User: The target is the ribonuclease P protein component from a Pseudomonadota bacterium: MGAADVAATLKAGKPVRTPAGLVLYRRPNEVGYARLGLIIPKRLVRTAVARNRIRRLAREAFRLEQLRLGGVDCVVRMTRPLGDGELRLADFQALMRRAADA

The starting design is a 92-residue minibinder: MKDPKEMDFDELSKLAKSKLVTGFKLLRKVKKDKNDKKAIREFQKVKRMINRIIKVMAEKIKKEGLPEKKAELKYLLNSAKELLKEFEEAIQ

Folding the sequences together gives this model.
Amino acid sequence: MGAADVAATLKAGKPVRTPAGLVLYRRPNEVGYARLGLIIPKRLVRTAVARNRIRRLAREAFRLEQLRLGGVDCVVRMTRPLGDGELRLADFQALMRRAADA
Amino acid sequence: MKDPKEMDFDELSKLAKSKLVTGFKLLRKVKKDKNDKKAIREFQKVKRMINRIIKVMAEKIKKEGLPEKKAELKYLLNSAKELLKEFEEAIQ
């Protein structure tokens, strides 16, 4: 997704939240298949290694769930620091499945 | 329509993705209203094609030598089985 599509999805998209401090904004698109954007603020995830791990998990969950999501633009955003746990593949899959059901 | 057994990787993958997208849309409808008889009837039609595609994908996985294509077929096969299982659970 380009920057304009990300901005439009954040502005007009419907949010879906989980307890893990993740938000997924989604908006129907005209291309007919799911697209993913990621926003992982450096203030919330301080190392590049940790940010890259989170991106990898999000992209893998998206690969697994994209057919369930259908023709929507999705922007996944971290909104809070992680607590004592770390994000897992299942956290992103649950987020995306919740978004597909909404 | 062309028989899935005669399809190459690209054709079979495209067909499977199309039917899975439709199937997941119908699953969503049934989760919201388990008495949606139209969605259930439509899913039964899609299910017949998905079952045929599952059989063909399972055989192609055994013969596929390219790791990327094999992984894609396994992903599609697992997605199809998951859809069928989730749909049966939703209509109980």
């Amino acid at each position: 997704m380009g920057a304009a599509d990300v901005a439009a999805t954040l502005k007009a998209g419907k949010p879906v939240r989980t307890p893990a401090g993740l938000v997924l904004y989604r908006r129907p698109n005209e291309v007919g298949y799911a697209r993913l954007g990621l926003i992982i603020p450096k203030r919330l995830v301080r190392t590049a290694v940790a940010r890259n791990r989170i991106r990898r998990l999000a992209r893998e969950a998206f690969r697994l769930e994209q057919l369930r999501l259908g023709g929507v633009d999705c922007v996944v955003r971290m909104t809070r620091p992680l607590g004592d746990g770390e994000l897992r593949l299942a956290d992103f899959q649950a987020l995306m499945r919740r978004a597909a059901d909404a | 329509m062309k028989d899935p057994k005669e399809m190459d990787f690209d054709e079979l993958s495209k067909l499977a993705k199309s039917k899975l997208v439709t199937g997941f849309k119908l699953l969503r409808k049934v989760k919201k209203d388990k008495n949606d008889k139209k969605a259930i009837r439509e899913f039964q039609k899609v299910k017949r094609m998905i079952n045929r595609i599952i059989k063909v994908m399972a055989e192609k996985i055994k013969k596929e030598g390219l790791p990327e294509k094999k992984a894609e077929l396994k992903y599609l096969l697992n997605s199809a089985k998951e859809l069928l299982k989730e749909f049966e659970e939703a209509i109980q």

Where do they meet?

Model: Helices 1 and 3 of the binder meet a helical patch of the target that includes the nonpolar L64 and L67, the basic R63, R68 and R97, and the acidic D101. All structures and effects on binding here come from computation, with no experimental measurement. Each trial is compared with the parent sequence, the best design up to that point.

User: Binder K17, in helix 1, lies against target L67. What does K17R do?

Model: Predicted binding is reduced, so the parent sequence stays. R17 still touches L67, and binder Y75 gains a hydrogen bond to the target's L64 backbone. These contacts do not explain the decline.

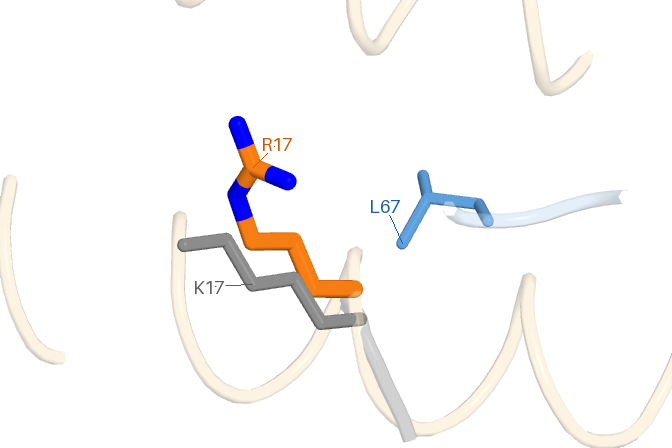
K17R beside target L67, with the old side chain gray, the new one orange and target residues blue. These views use one predicted model apiece and draw its polar contacts as dashes; the text counts only contacts that most of the models share.

User: Binder E82, in helix 3, forms salt bridges with target R68 and R97. What about E82A?

Model: It is predicted to be damaging and is dropped. Alanine only grazes R68. The same Y75 backbone bond appears, but probably cannot make up for the lost charge pairing.

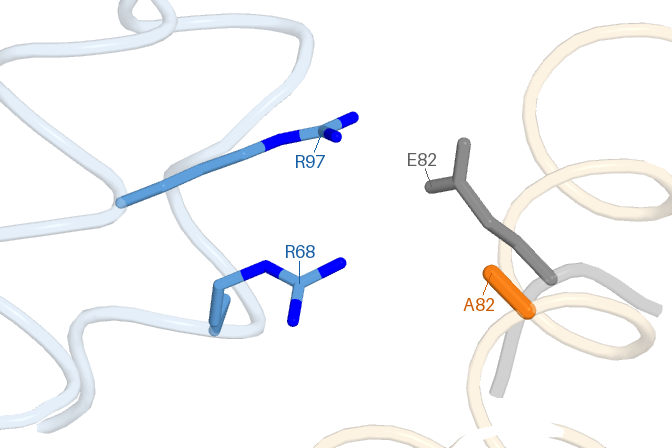
E82A with target R68 and R97.

User: Binder F24, in helix 1, rests on target L67 and R68. How does F24D fare?

Model: The variant is far less likely to bind, by the model, which finds no reliable placement for it. Aspartate might seem a partner for R68, but it likely sacrifices the ring's broad nonpolar contact.

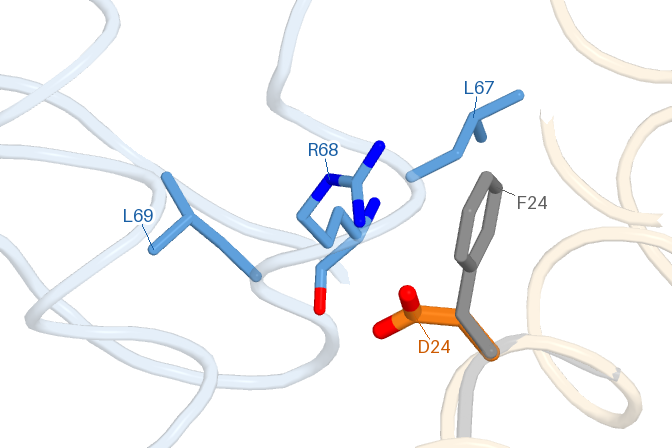
F24D overlaid on the parent's pose, near target L67, R68 and L69.

User: Back at the binder's salt-bridging E82, what about E82W?

Model: It is predicted to destabilize the complex severely, leaving no trustworthy pose. Tryptophan removes the charge, as alanine does, and its bulk may also crowd the target's arginines.

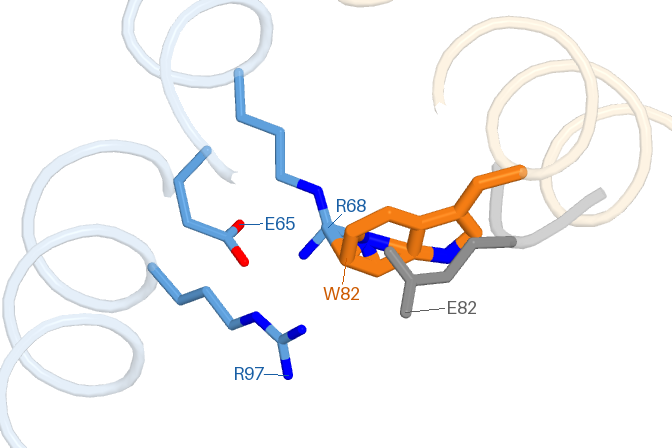
E82W with target E65, R68 and R97.

User: Binder L27, in helix 1, only brushes target R68. What happens with L27I?

Model: Predicted binding is sharply reduced, with no dependable docking. So faint a contact does not explain this. Isoleucine branches close to the backbone and might disturb the helix or its packing.

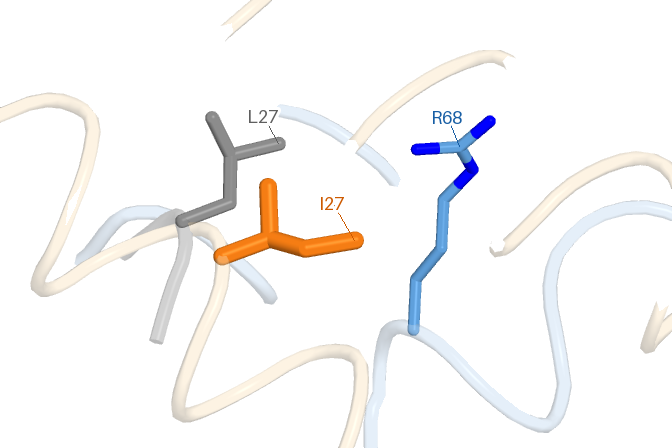
L27I beside target R68.

User: Binder L20, in helix 1, sits against target L67. And L20K?

Model: The mutation is predicted to be highly damaging, and the binder's position becomes uncertain. A positive charge may be unwelcome beside a leucine on an arginine-rich surface.

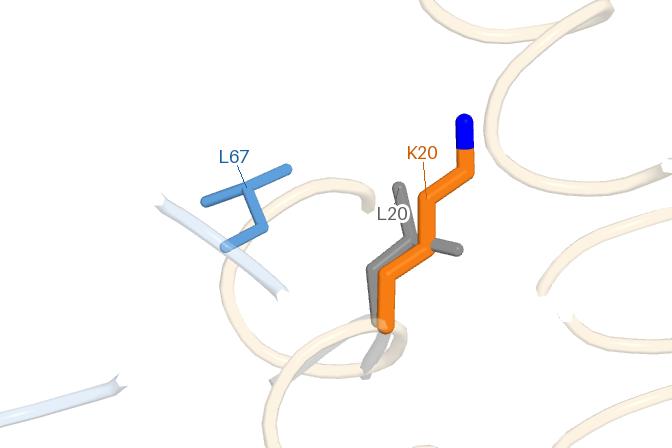
L20K overlaid on the parent's pose, beside target L67.

User: Binder E86, in helix 3, forms a salt bridge with target R68. What does E86R do?

Model: By the model, this variant is much less likely to bind, and no convincing complex emerges. Reversing the charge presumably turns attraction to R68 into repulsion.

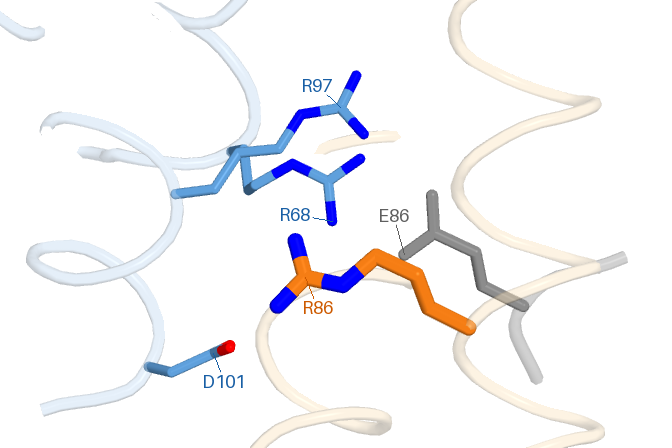
E86R overlaid on the parent's pose, near target R68, R97 and D101.

User: Binder L20 touches target L67, while Y75, in helix 3, contacts R63, L64 and L67 and hydrogen-bonds to the R63 backbone. What about L20Q and Y75F together?

Model: The pair is predicted to be advantageous and becomes the parent sequence. Q20 still lies against L67. F75 keeps L64 and L67 but loses R63, and binder V21 now reaches target G70. Phenylalanine may suit the leucines, and glutamine avoids lysine's charge, but neither mutation can be credited alone.

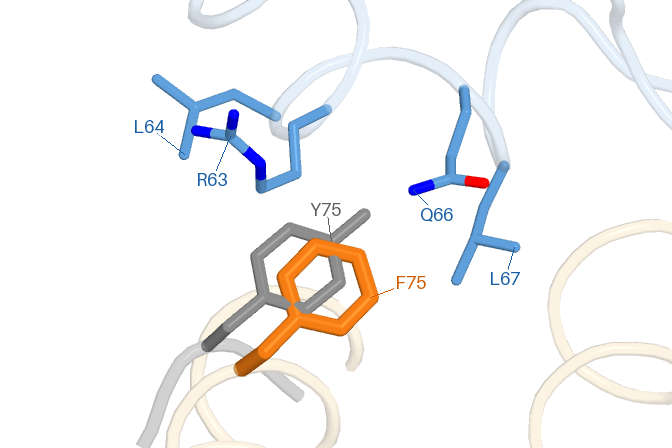
Y75F with target R63, L64, Q66 and L67.

User: In this parent sequence, binder E82 still pairs with target R68 and R97. How does E82S fare?

Model: Predicted binding is reduced, and the mutation is discarded. Serine scarcely reaches R68, although binder F75 picks up contact with target R63. A short, neutral polar group seems a poor substitute for the carboxylate.

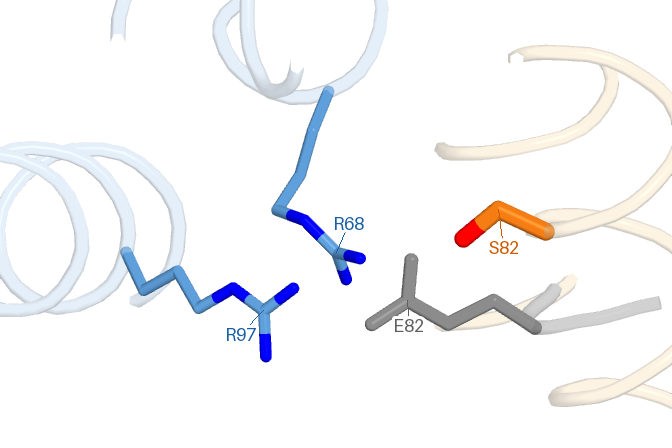
E82S with target R68 and R97.

User: Binder S79, in helix 3, grazes target L67, and E86 pairs with R68. What about S79D with E86D?

Model: Together they are predicted to destabilize the complex greatly, and no pose is credible. Aspartate 79 could put a charge against nonpolar surface, or aspartate 86 could be too short. This trial cannot separate those possibilities.

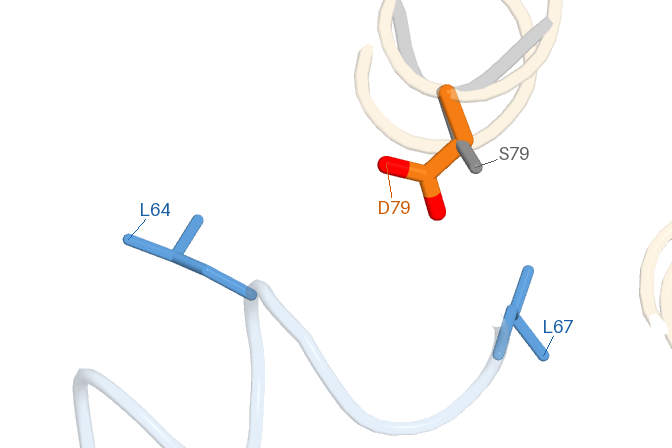
S79D overlaid on the parent's pose, near target L64 and L67.

User: And E86D alone, shortening that partner of target R68?

Model: It is predicted to be tolerated, with no clear gain, so E86 stays. D86 keeps the salt bridge. This points to S79D, alone or in combination, as the trouble in the previous trial.

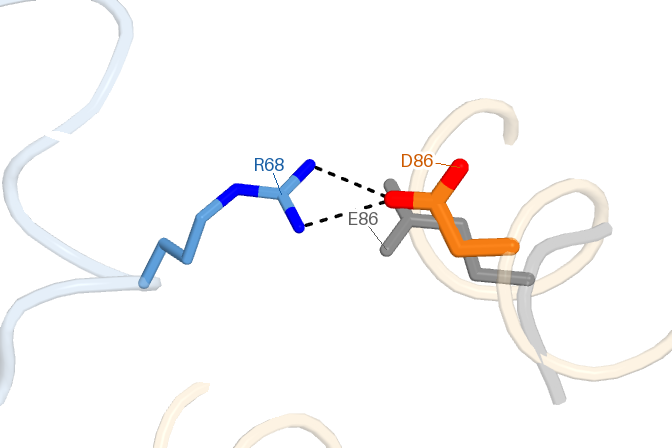
E86D with target R68.

User: What if E86V replaces the same salt-bridging glutamate?

Model: Predicted binding is drastically reduced, without a reliable arrangement of the two proteins. Valine cannot pair with target R68, which likely accounts for the loss.

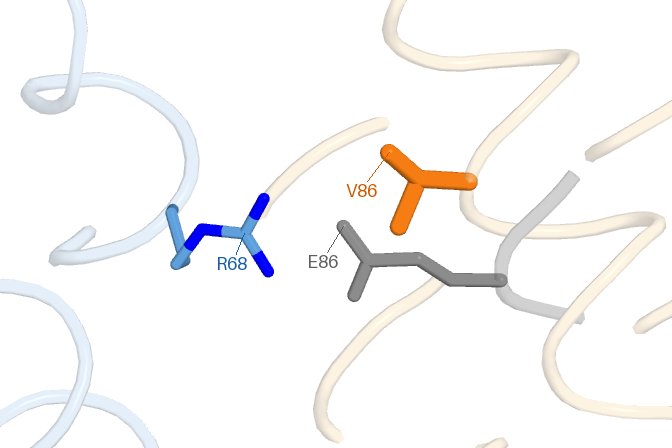
E86V overlaid on the parent's pose, beside target R68.

User: Binder R28, in helix 1, hydrogen-bonds to the backbone of target A102. What does R28N do?

Model: Predicted binding is essentially unchanged, and R28 is retained. Asparagine bonds to the backbone of target A100 instead, so one polar contact apparently stands in for another.

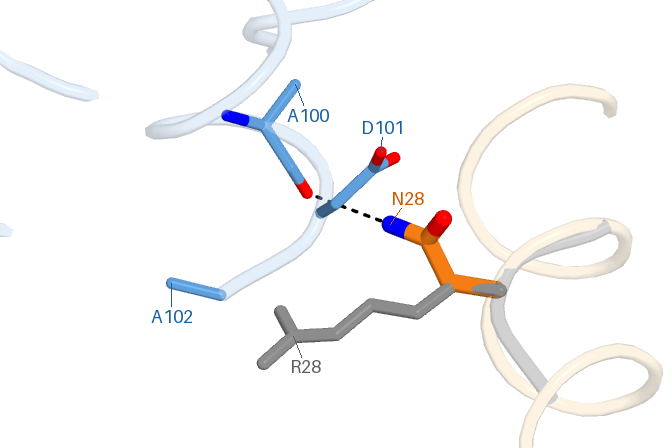
R28N with target A100, D101 and A102.

User: Binder V21, in helix 1, touches target L67 and G70. How does V21M fare?

Model: It is predicted to stabilize the complex and joins the parent sequence. M21 has the same partners. Its longer, flexible side chain may fill the space beside the G70 loop more fully, and methionine generally suits helices better than valine.

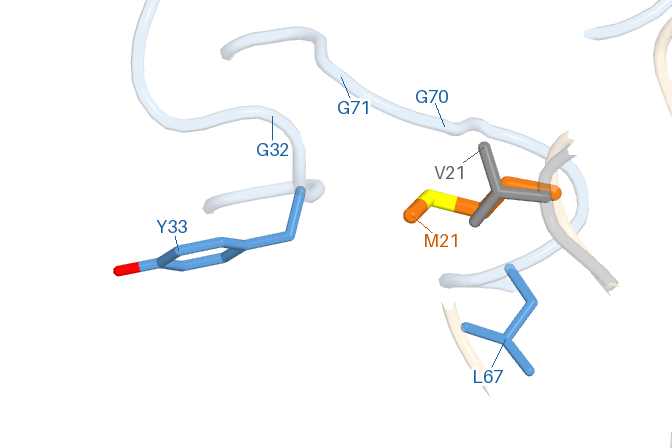
V21M with target G32, Y33, L67, G70 and G71.

User: Binder E86 still pairs with target R68. What about E86Q?

Model: The prediction is that it is very damaging, with no settled pose. Glutamine has nearly glutamate's shape but no charge. Since only aspartate is tolerated among the replacements, negative charge appears to matter more than length.

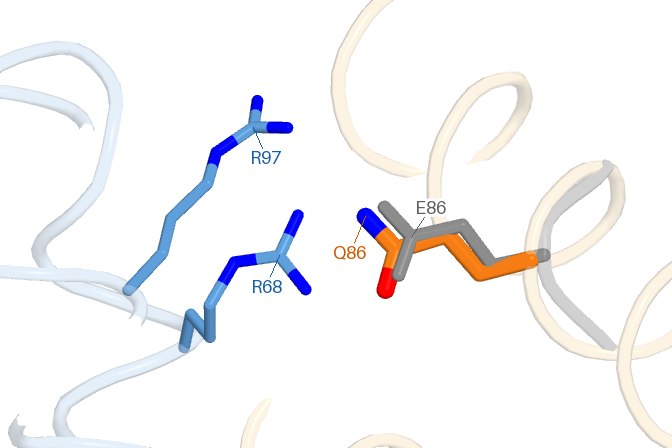
E86Q overlaid on the parent's pose, near target R68 and R97.

User: Binder F24 still lies across target L67 and R68. And F24M?

Model: The model makes binding far less likely and cannot place the binder with confidence. Taken with F24D, this suggests that nonpolar character is not enough and that the flat aromatic ring matters.

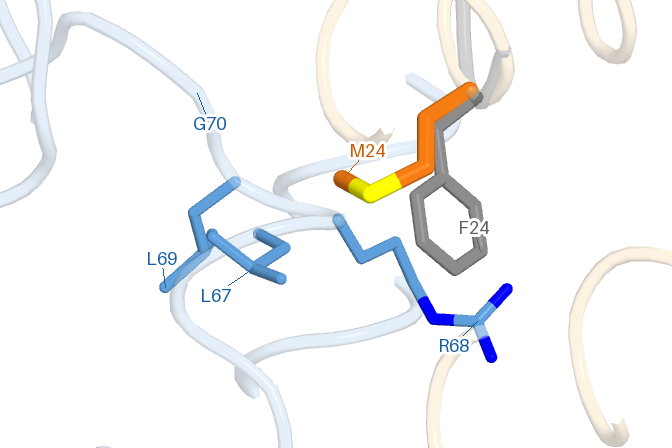
F24M overlaid on the parent's pose, near target L67, R68, L69 and G70.

User: Binder K17 touches target L67. What does K17R do in the current parent sequence?

Model: Predicted binding is improved, and the mutation is kept. R17 holds on to L67 and adds a hydrogen bond to target Q66, absent in the first trial. The intervening L20Q, Y75F and V21M may position arginine to reach it, so the same mutation can have opposite effects in different surroundings.

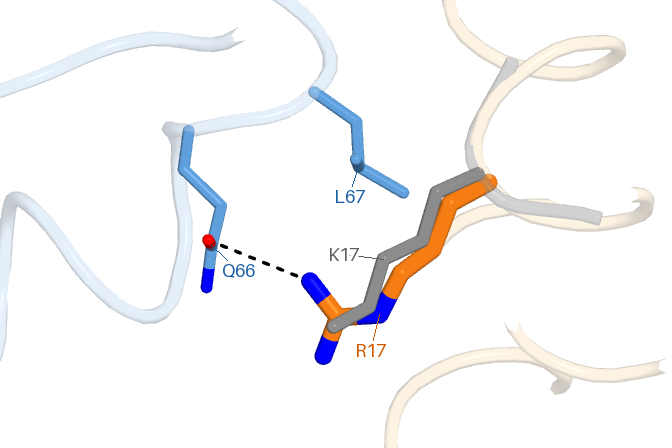
K17R with target Q66 and L67.

User: Which design is best overall?

Model: The one carrying K17R, L20Q, V21M and Y75F, which has a confidently modelled interface and much better predicted binding than the start: MKDPKEMDFDELSKLARSKQMTGFKLLRKVKKDKNDKKAIREFQKVKRMINRIIKVMAEKIKKEGLPEKKAELKFLLNSAKELLKEFEEAIQ

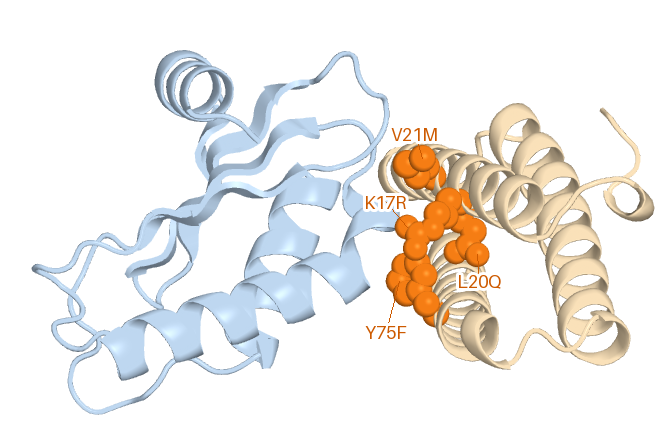
The final complex, with the target pale blue, the binder pale orange and side chains that differ from the start as orange spheres.

User: What does this target want from a binder?

Model: The predictions favor a snug, largely nonpolar cover for target L67, with acidic side chains beside it for the arginines. The cover uses the binder's aromatic F24 over L67 and R68, methionine at 21 toward G70, and F75 against L64, Q66 and L67, with F75 supported only alongside Q20. The acids are glutamate at binder position 82 for R68 and R97, and glutamate or aspartate at 86 for R68.

At the edges, binder R17 is favored when it can reach target Q66, position 28 accepts arginine or asparagine, and K31 pairs with target D101, though it is never varied. The predictions argue against losing either acid or the ring at 24, and against lysine at 20, isoleucine at 27 and probably aspartate at 79.